# Mutating a minibinder against a head-tail connector protein

The target was a head-tail connector protein from Sutterellaceae.

Target sequence: MSDYKSNPLVSVKELCDYVRCEPGIDDDLLSSLALAATGQCQHYVTREELTVGGTDGGKFPAITEPQFAQIQLWIKAHVAYWYNHRESAGQKLEIQPSVKYLLDSVRTYD

Starting binder sequence: SEKELEERLKRLERELRWSETAISKVKKAMRNTEKMLKSGYISEEFFEMIMEELKDYLEWLKKTKREIREEIKEVKRQLKEVRS

Modelled complex:
């Protein structure tokens, strides 16, 4: 069983391809952004186990393949937004409306 | 049953180790982000934004780690009662 808590849901290689950066140059930055986005995702949906089949020990219905694809796109969009604005000063970075709703099918309300 | 409690204990102990690994990785990411700010590779505004997210994630991981530790204690207590 793989360690789903410490591994990003989207690899640095996939993120590098997504933002079209030169491989090897920004791997540490992309890794940091991937961790931040993963944590934000987990906190927003109140679930830790977000890979296909994840149930958080049976607390929730299993993550489906379409839901996982939505989670991955959400992470890619956030990392790309942050990466493209890494040198911007004074700009407020907010979740865009279209990306915000990607996780609605996964999110659990208290 | 004793078998169900033993299996649950094994899962909790595994998840505790995974929580510890995740906390270590987030702390490393925070240190790397500090180095990037000092070298001028990222702006102060970008640094503050990412560090806020990493700190929130770290605090959440610490909370779940405490919860796992308490669950382990309860499962061990139940095992002691079943085995007595």
């Amino acid at each position: 069983m793989s360690d789903y808590k410490s591994n990003p849901l989207v690899s640095v290689k996939e993120l590098c391809d997504y933002v079209r950066c030169e491989p090897g140059i920004d791997d540490d930055l992309l890794s940091s952004l991937a961790l931040a986005a993963t944590g934000q995702c987990q906190h927003y949906v109140t679930r830790e186990e977000l890979t296909v089949g994840g149930t958080d020990g049976g607390k929730f219905p299993a993550i489906t393949e379409p839901q996982f694809a939505q989670i991955q796109l959400w992470i890619k969009a956030h990392v790309a937004y942050w990466y493209n604005h890494r040198e911007s000063a004074g700009q407020k970075l907010e979740i865009q409306p279209s990306v915000k709703y990607l996780l609605d099918s996964v999110r659990t309300y208290d | 049953s004793e078998k169900e409690l033993e299996e649950r204990l094994k899962r909790l102990e595994r998840e505790l180790r995974w929580s510890e690994t995740a906390i270590s990785k987030v702390k490393k990411a925070m240190r790397n982000t500090e180095k990037m700010l000092k070298s001028g590779y990222i702006s102060e505004e970008f640094f503050e934004m990412i560090m806020e997210e990493l700190k929130d994630y770290l605090e959440w991981l610490k909370k779940t780690k405490r919860e796992i530790r308490e669950e382990i204690k309860e499962v061990k207590r139940q095992l002691k009662e079943v085995r007595s």

All structures and changes in binding were computed, not measured.

## Step 1: Leu54Asp

The predicted verdict on Leu54Asp was reduced binding. Leu54, on the binder's second helix, had rested against target Ala36, and the variant could not be placed reliably. Burying a carboxylate against that methyl group was probably costly. The starting sequence remained the working design.

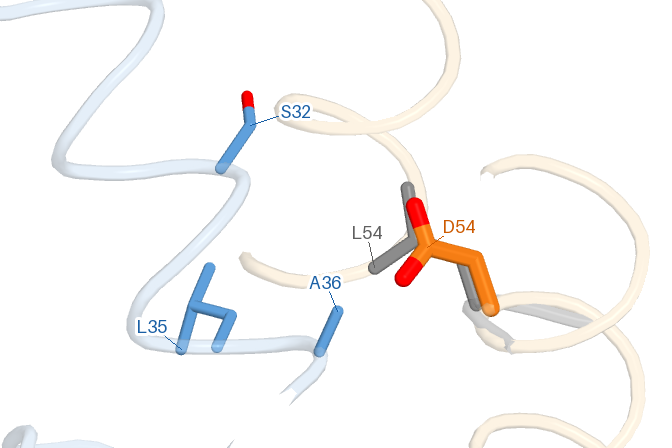
Leu54Asp laid onto the earlier pose near target Ser32, Leu35 and Ala36, with the old side chain gray, the new one orange and target residues blue. Only one of the repeated predictions is pictured each time, with dashes for its possible hydrogen bonds; only those that persist from model to model count as bonds in the text.

## Step 2: Ser43Ala and Tyr57Phe

With Ser43Ala and Tyr57Phe, predicted binding came out weaker than for the working design. Binder loop residue Ser43 had only grazed the target, whereas second-helix Tyr57 had hydrogen-bonded to target Gln42 and the Lys5 backbone. The missing tyrosine hydroxyl was a plausible cause, though the mutations came together and the new pose was uncertain.

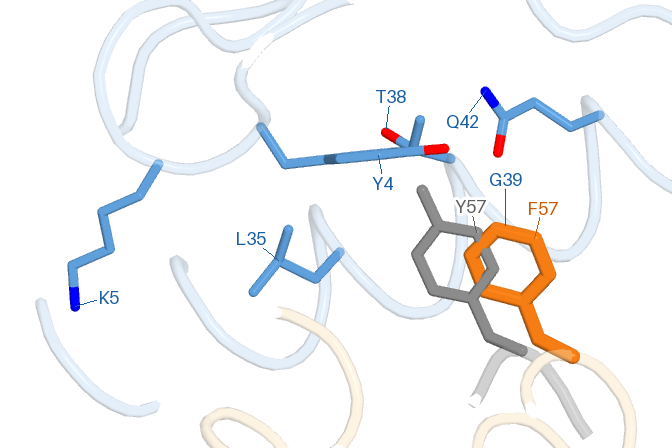
Tyr57Phe beside target Lys5, Gly39 and Gln42.

## Step 3: Lys25Leu and Tyr41Glu

Under Lys25Leu and Tyr41Glu, modelled binding was worse, with no dependable pose. Lys25, on the binder's first helix, had hydrogen-bonded to the backbone of target Ser6, and loop residue Tyr41 to target Asp26. A leucine side chain cannot make such a bond, and glutamate may have repelled the aspartate.

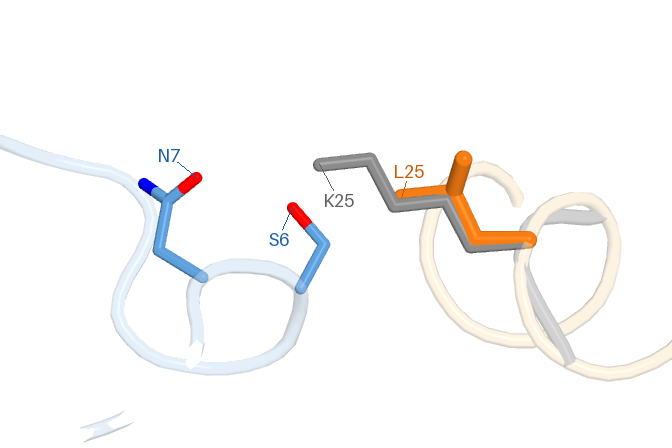
Lys25Leu laid onto the earlier pose near target Ser6 and Asn7.

## Step 4: Tyr41Phe and Ser43Ala

Tyr41Phe and Ser43Ala were examined next, and the prediction was reduced binding. Both removed hydroxyls from the binder's loop, including the one bonded to target Asp26. The pose was unresolved, but the result hinted that a ring alone was insufficient at position 41.

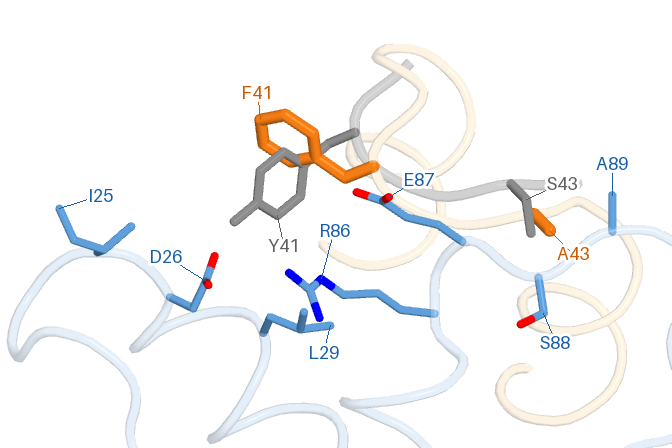
Tyr41Phe and Ser43Ala with target Asp26, Arg86 and Ser88.

## Step 5: Phe46Gln

The computed verdict on Phe46Gln was reduced binding. Phe46, on the binder's second helix, had nestled among target Leu29, Leu33, Trp82 and Arg86. Polar glutamine probably suited this largely hydrophobic patch poorly, and no convincing complex emerged.

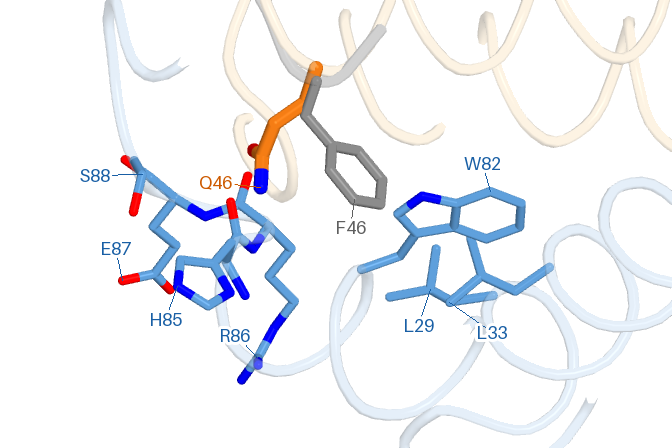
Phe46Gln laid onto the earlier pose among target Leu29, Leu33, Trp82 and Arg86.

## Step 6: Trp18Met and Ala29Ile

With Trp18Met and Ala29Ile, modelled binding came out weaker. On the binder's first helix, Trp18 had lain along target Met1 to Lys5, and Ala29 against target Ser32. Either lost aromatic surface or crowding by isoleucine could have been responsible, and the variant's placement was too uncertain to tell.

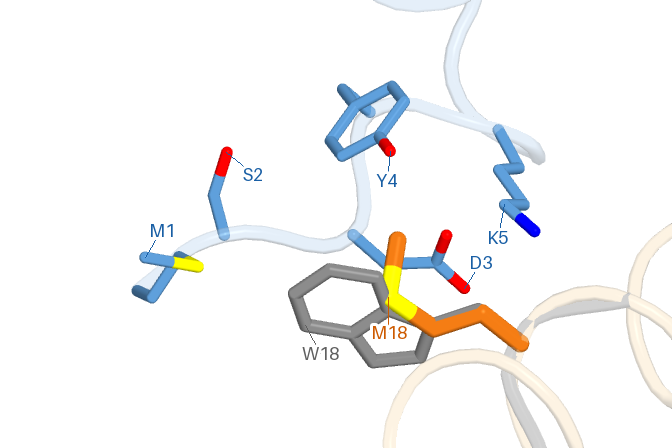
Trp18Met laid onto the earlier pose along target Met1 to Lys5.

## Step 7: Tyr57Ile

Under Tyr57Ile, predicted binding was worse, without a reliable pose. Besides its hydrogen bonds, binder Tyr57 had packed against target Gly39 and Gln42. Isoleucine is shorter and lacks a hydroxyl, so this single mutation suggested that hydrophobicity alone did not satisfy the site.

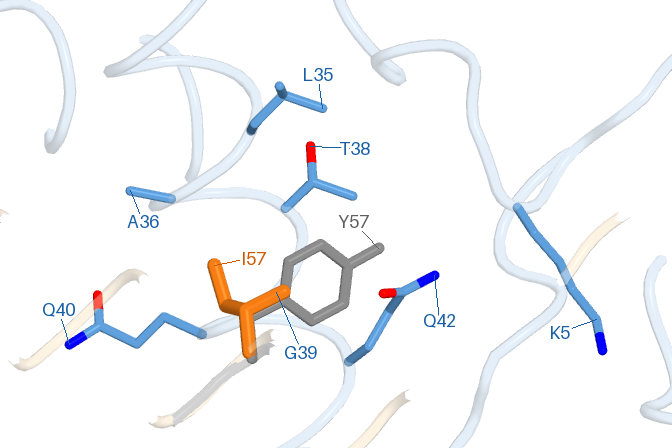
Tyr57Ile laid onto the earlier pose near target Lys5, Gly39 and Gln42.

## Step 8: Tyr41Arg

Tyr41Arg was examined next, and the prediction was enhanced binding. Where tyrosine had hydrogen-bonded to target Asp26, arginine formed salt bridges with target Asp26 and Asp28. Its long, positively charged side chain probably complemented this acidic patch better. Elsewhere, binder Ser43 gained contact with target Glu87, while binder Phe46 lost contact with target Leu29. Arg41 entered the working design.

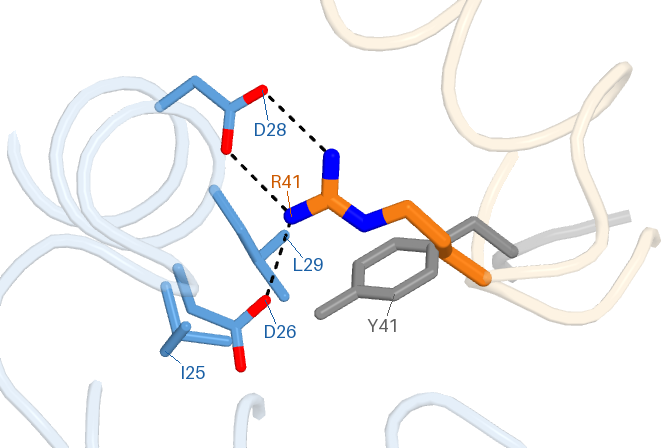
Tyr41Arg beside target Ile25, Asp26, Asp28 and Leu29.

## Step 9: Arg41Glu and Phe46Lys

The predicted verdict on Arg41Glu with Phe46Lys was greatly reduced binding. No trustworthy pose emerged. In the previous arrangement, glutamate would have faced target Asp26 and Asp28, while lysine would have brought positive charge against target Leu33, Trp82 and Arg86. Either mismatch could have contributed.

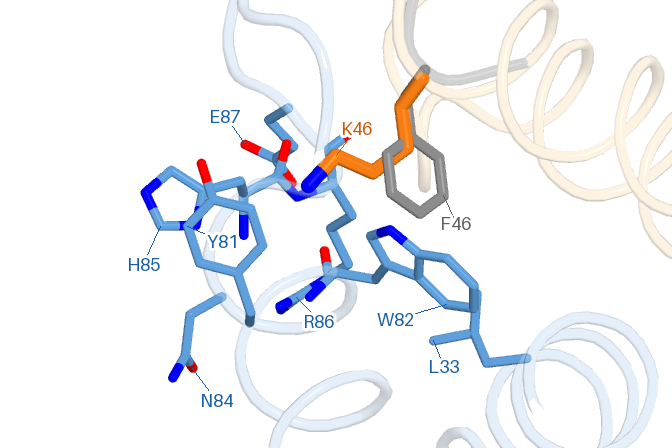
Phe46Lys laid onto the earlier pose near target Leu33, Trp82, His85 and Arg86.

## Step 10: Met49Phe

With Met49Phe, computed binding came out weaker than for the working design. On the binder's second helix, phenylalanine touched target Trp82 and Leu93 just as methionine had. Binder Glu53 and Trp60 even gained packing against target Gln40 and Glu48, respectively. The contacts did not explain the decline.

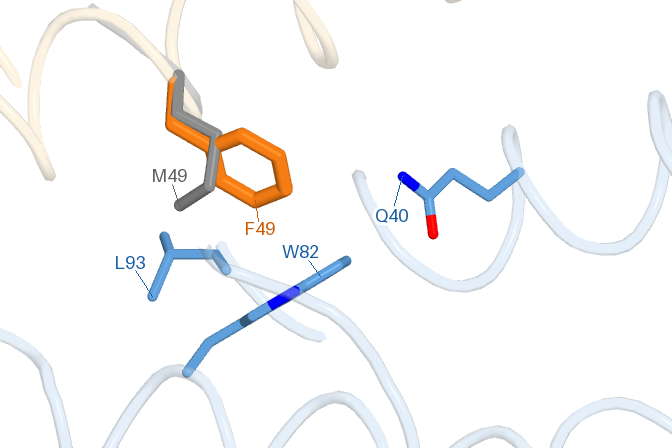
Met49Phe beside target Gln40, Trp82 and Leu93.

## Step 11: Lys25Glu and Asn32Gly

Under Lys25Glu and Asn32Gly, predicted binding was far worse, and the pose was indeterminate. Binder Lys25 had hydrogen-bonded to target Asn7 and the Ser6 backbone, and glutamate could not replace it as a donor. Binder Asn32 had merely brushed the target, but glycine may have loosened the first helix.

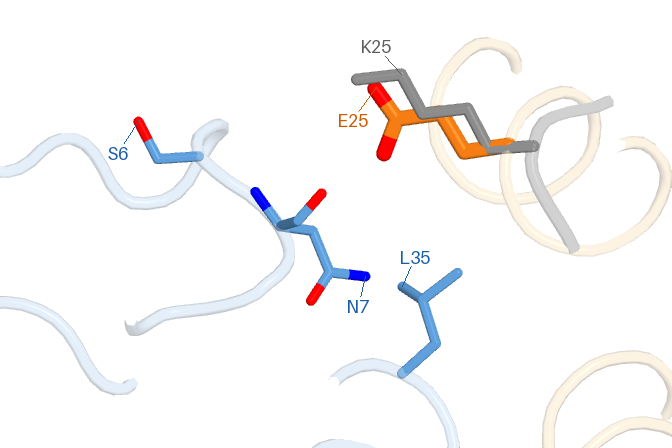
Lys25Glu near target Ser6, Asn7 and Leu35.

## Step 12: Glu53Lys and Tyr57Leu

Glu53Lys and Tyr57Leu were examined together, and the prediction was reduced binding. On the binder's second helix, Glu53 had hydrogen-bonded to target Gln40, and Tyr57 to target Gln42 and the Lys5 backbone. Reversing a charge and removing the phenol probably disrupted these bonds, although no clear pose was available to show it.

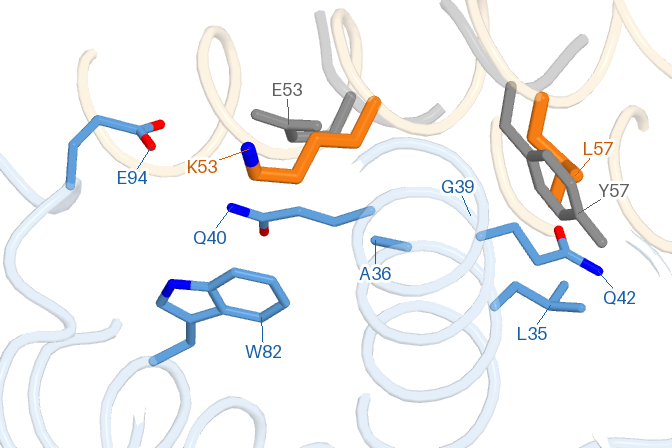
Tyr57Leu and Glu53Lys with target Leu35, Gly39, Gln40 and Gln42.

## Step 13: Trp18Asn and Val26Phe

The modelled verdict on Trp18Asn with Val26Phe was sharply reduced binding, without a credible pose. Asparagine offered little of tryptophan's surface to the target's N-terminus. Binder Val26 had scarcely reached target Leu35, yet a bulky ring there may have disturbed the first helix's fit.

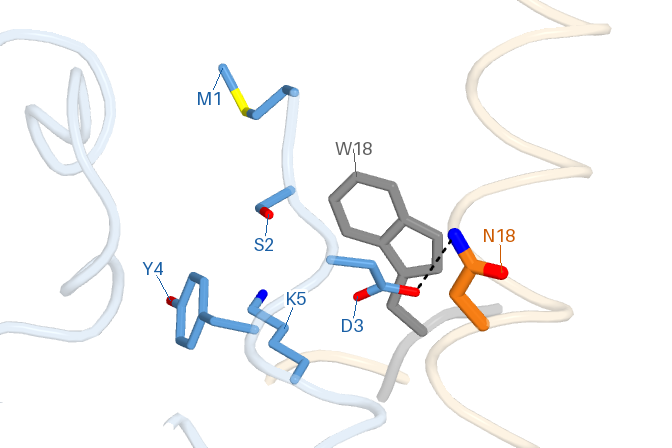
Trp18Asn alongside target Met1 to Lys5.

## Step 14: Lys25Leu and Leu61Val

With Lys25Leu and Leu61Val, predicted binding came out much weaker, and the complex was poorly defined. Leu61, on the binder's second helix, had only skimmed target Glu48. Loss of the lysine's bonds to target Ser6 and Asn7 seemed the likelier cause, though neither mutation was tested alone.

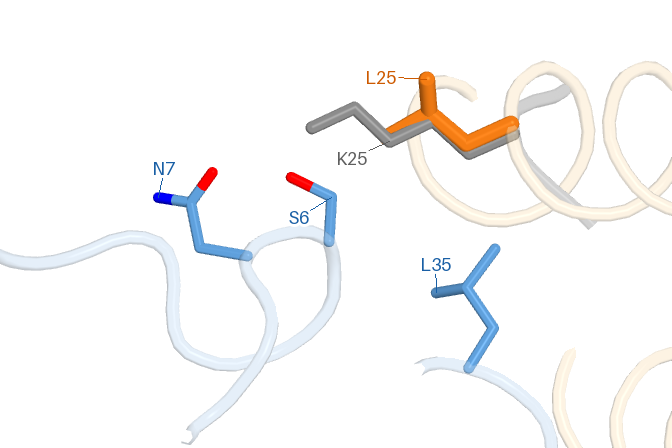
Lys25Leu laid onto the earlier pose near target Ser6, Asn7 and Leu35.

## Step 15: Arg41Glu and Phe46Gln

Under Arg41Glu and Phe46Gln, computed binding was far worse, with no settled placement. The binder gave up both the charge paired with target Asp26 and Asp28 and the ring resting on target Leu33 and Trp82. Neutral glutamine instead of the lysine of step 9 brought no rescue.

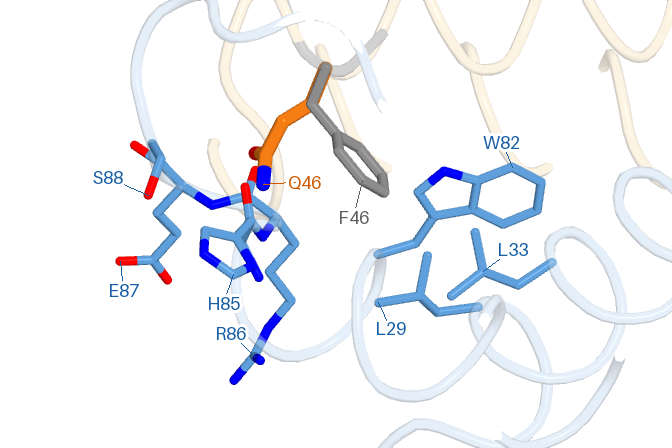
Phe46Gln laid onto the earlier pose near target Leu33, Trp82, His85 and Arg86.

## Step 16: Trp18Tyr and Thr21Asn

Trp18Tyr and Thr21Asn were examined together, and the prediction was greatly enhanced binding. The pose shifted. Whereas binder Trp18 had covered the target's N-terminus, Tyr18 hydrogen-bonded to target Asn7 and lay against target Glu48, Glu49 and Thr51. Binder Asn21 only brushed target Ser6, where threonine had packed.

The binder's Ala22 and Lys25 also lost packing near the target's N-terminus. In exchange, binder Glu15 reached target Asp56 and Gly57, and the backbone of binder Ser19 bonded to target Glu48. A smaller ring with a polar tip may have suited this arrangement, but the credit belonged to the pair. Both joined the working design.

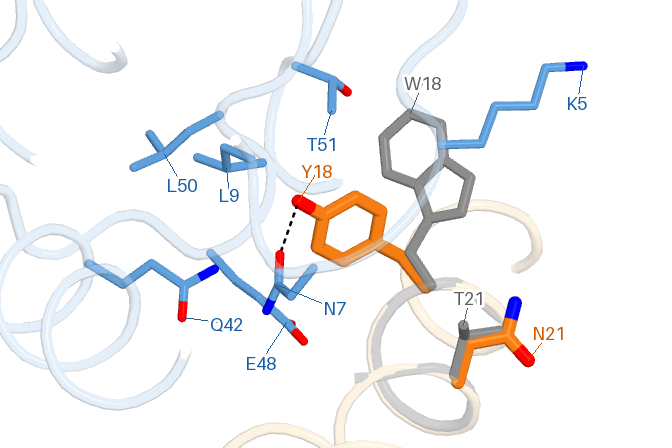
Trp18Tyr and Thr21Asn, with the old binder laid onto the new pose, near target Asn7, Glu48 and Thr51.

## Step 17: Glu15Leu and Ala22Asn

The predicted verdict on Glu15Leu with Ala22Asn was improved binding. Glu15, on the binder's first helix, had bonded to the backbone of target Gly57 but sat near the like charges of target Glu48 and Asp56. Leucine gave up that bond, kept the packing against Asp56 and probably relieved repulsion.

Binder Ala22 had hardly touched target Asn7, whereas Asn22 hydrogen-bonded to target Glu48, which lost its bond to the binder's Ser19 backbone. Either mutation could have helped, and both were kept.

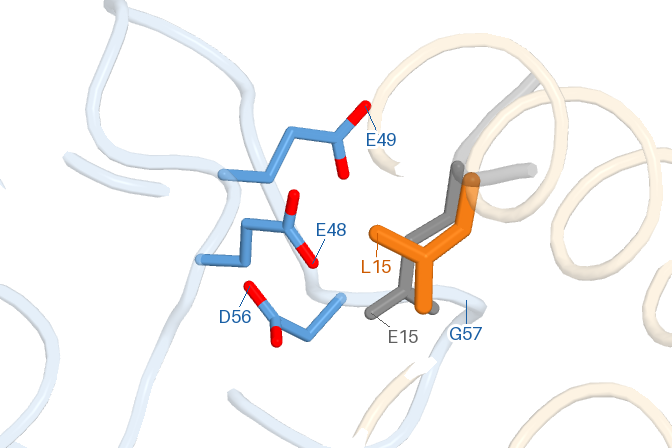
Glu15Leu near target Glu48, Glu49, Asp56 and Gly57.

## The resulting design and its lessons

The best design carried Glu15Leu, Trp18Tyr, Thr21Asn, Ala22Asn and Tyr41Arg. It was predicted to bind far better than the starting design, with a confidently modelled interface.

Final binder sequence: SEKELEERLKRLERLLRYSENNISKVKKAMRNTEKMLKSGRISEEFFEMIMEELKDYLEWLKKTKREIREEIKEVKRQLKEVRS

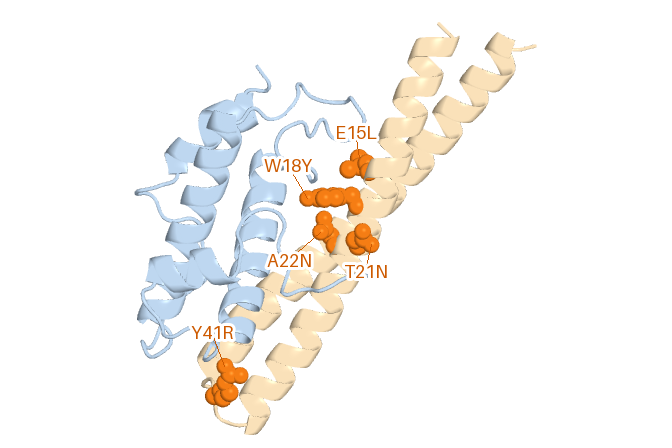
The whole final complex, with the target pale blue, the binder pale orange and side chains that differ from the start as orange spheres.

The predictions favored a binder that complemented the target's acidic patches. Arginine at binder position 41, facing target Asp26 and Asp28, was the clearest case. Near target Glu48 and Asp56, they favored uncharged binder residues: Leu15 and Tyr18 for packing, and Ser19 and Asn22 for hydrogen bonds. Lysine at binder position 25 supplied a donor to the backbone of target Ser6. The evidence on this first helix came from modelled contacts and paired mutations only.

On the binder's second helix, the predictions favored aromatic Phe46 against target Leu33 and Arg86, flexible methionine at 49, hydrophobic Leu54 against target Ala36, and Tyr57 with its hydroxyl toward target Gln42. They disfavored polar replacements at 46 and 54, phenylalanine at 49, and variants that removed Lys25 or Tyr57 or pointed a carboxylate at the target's acidic residues.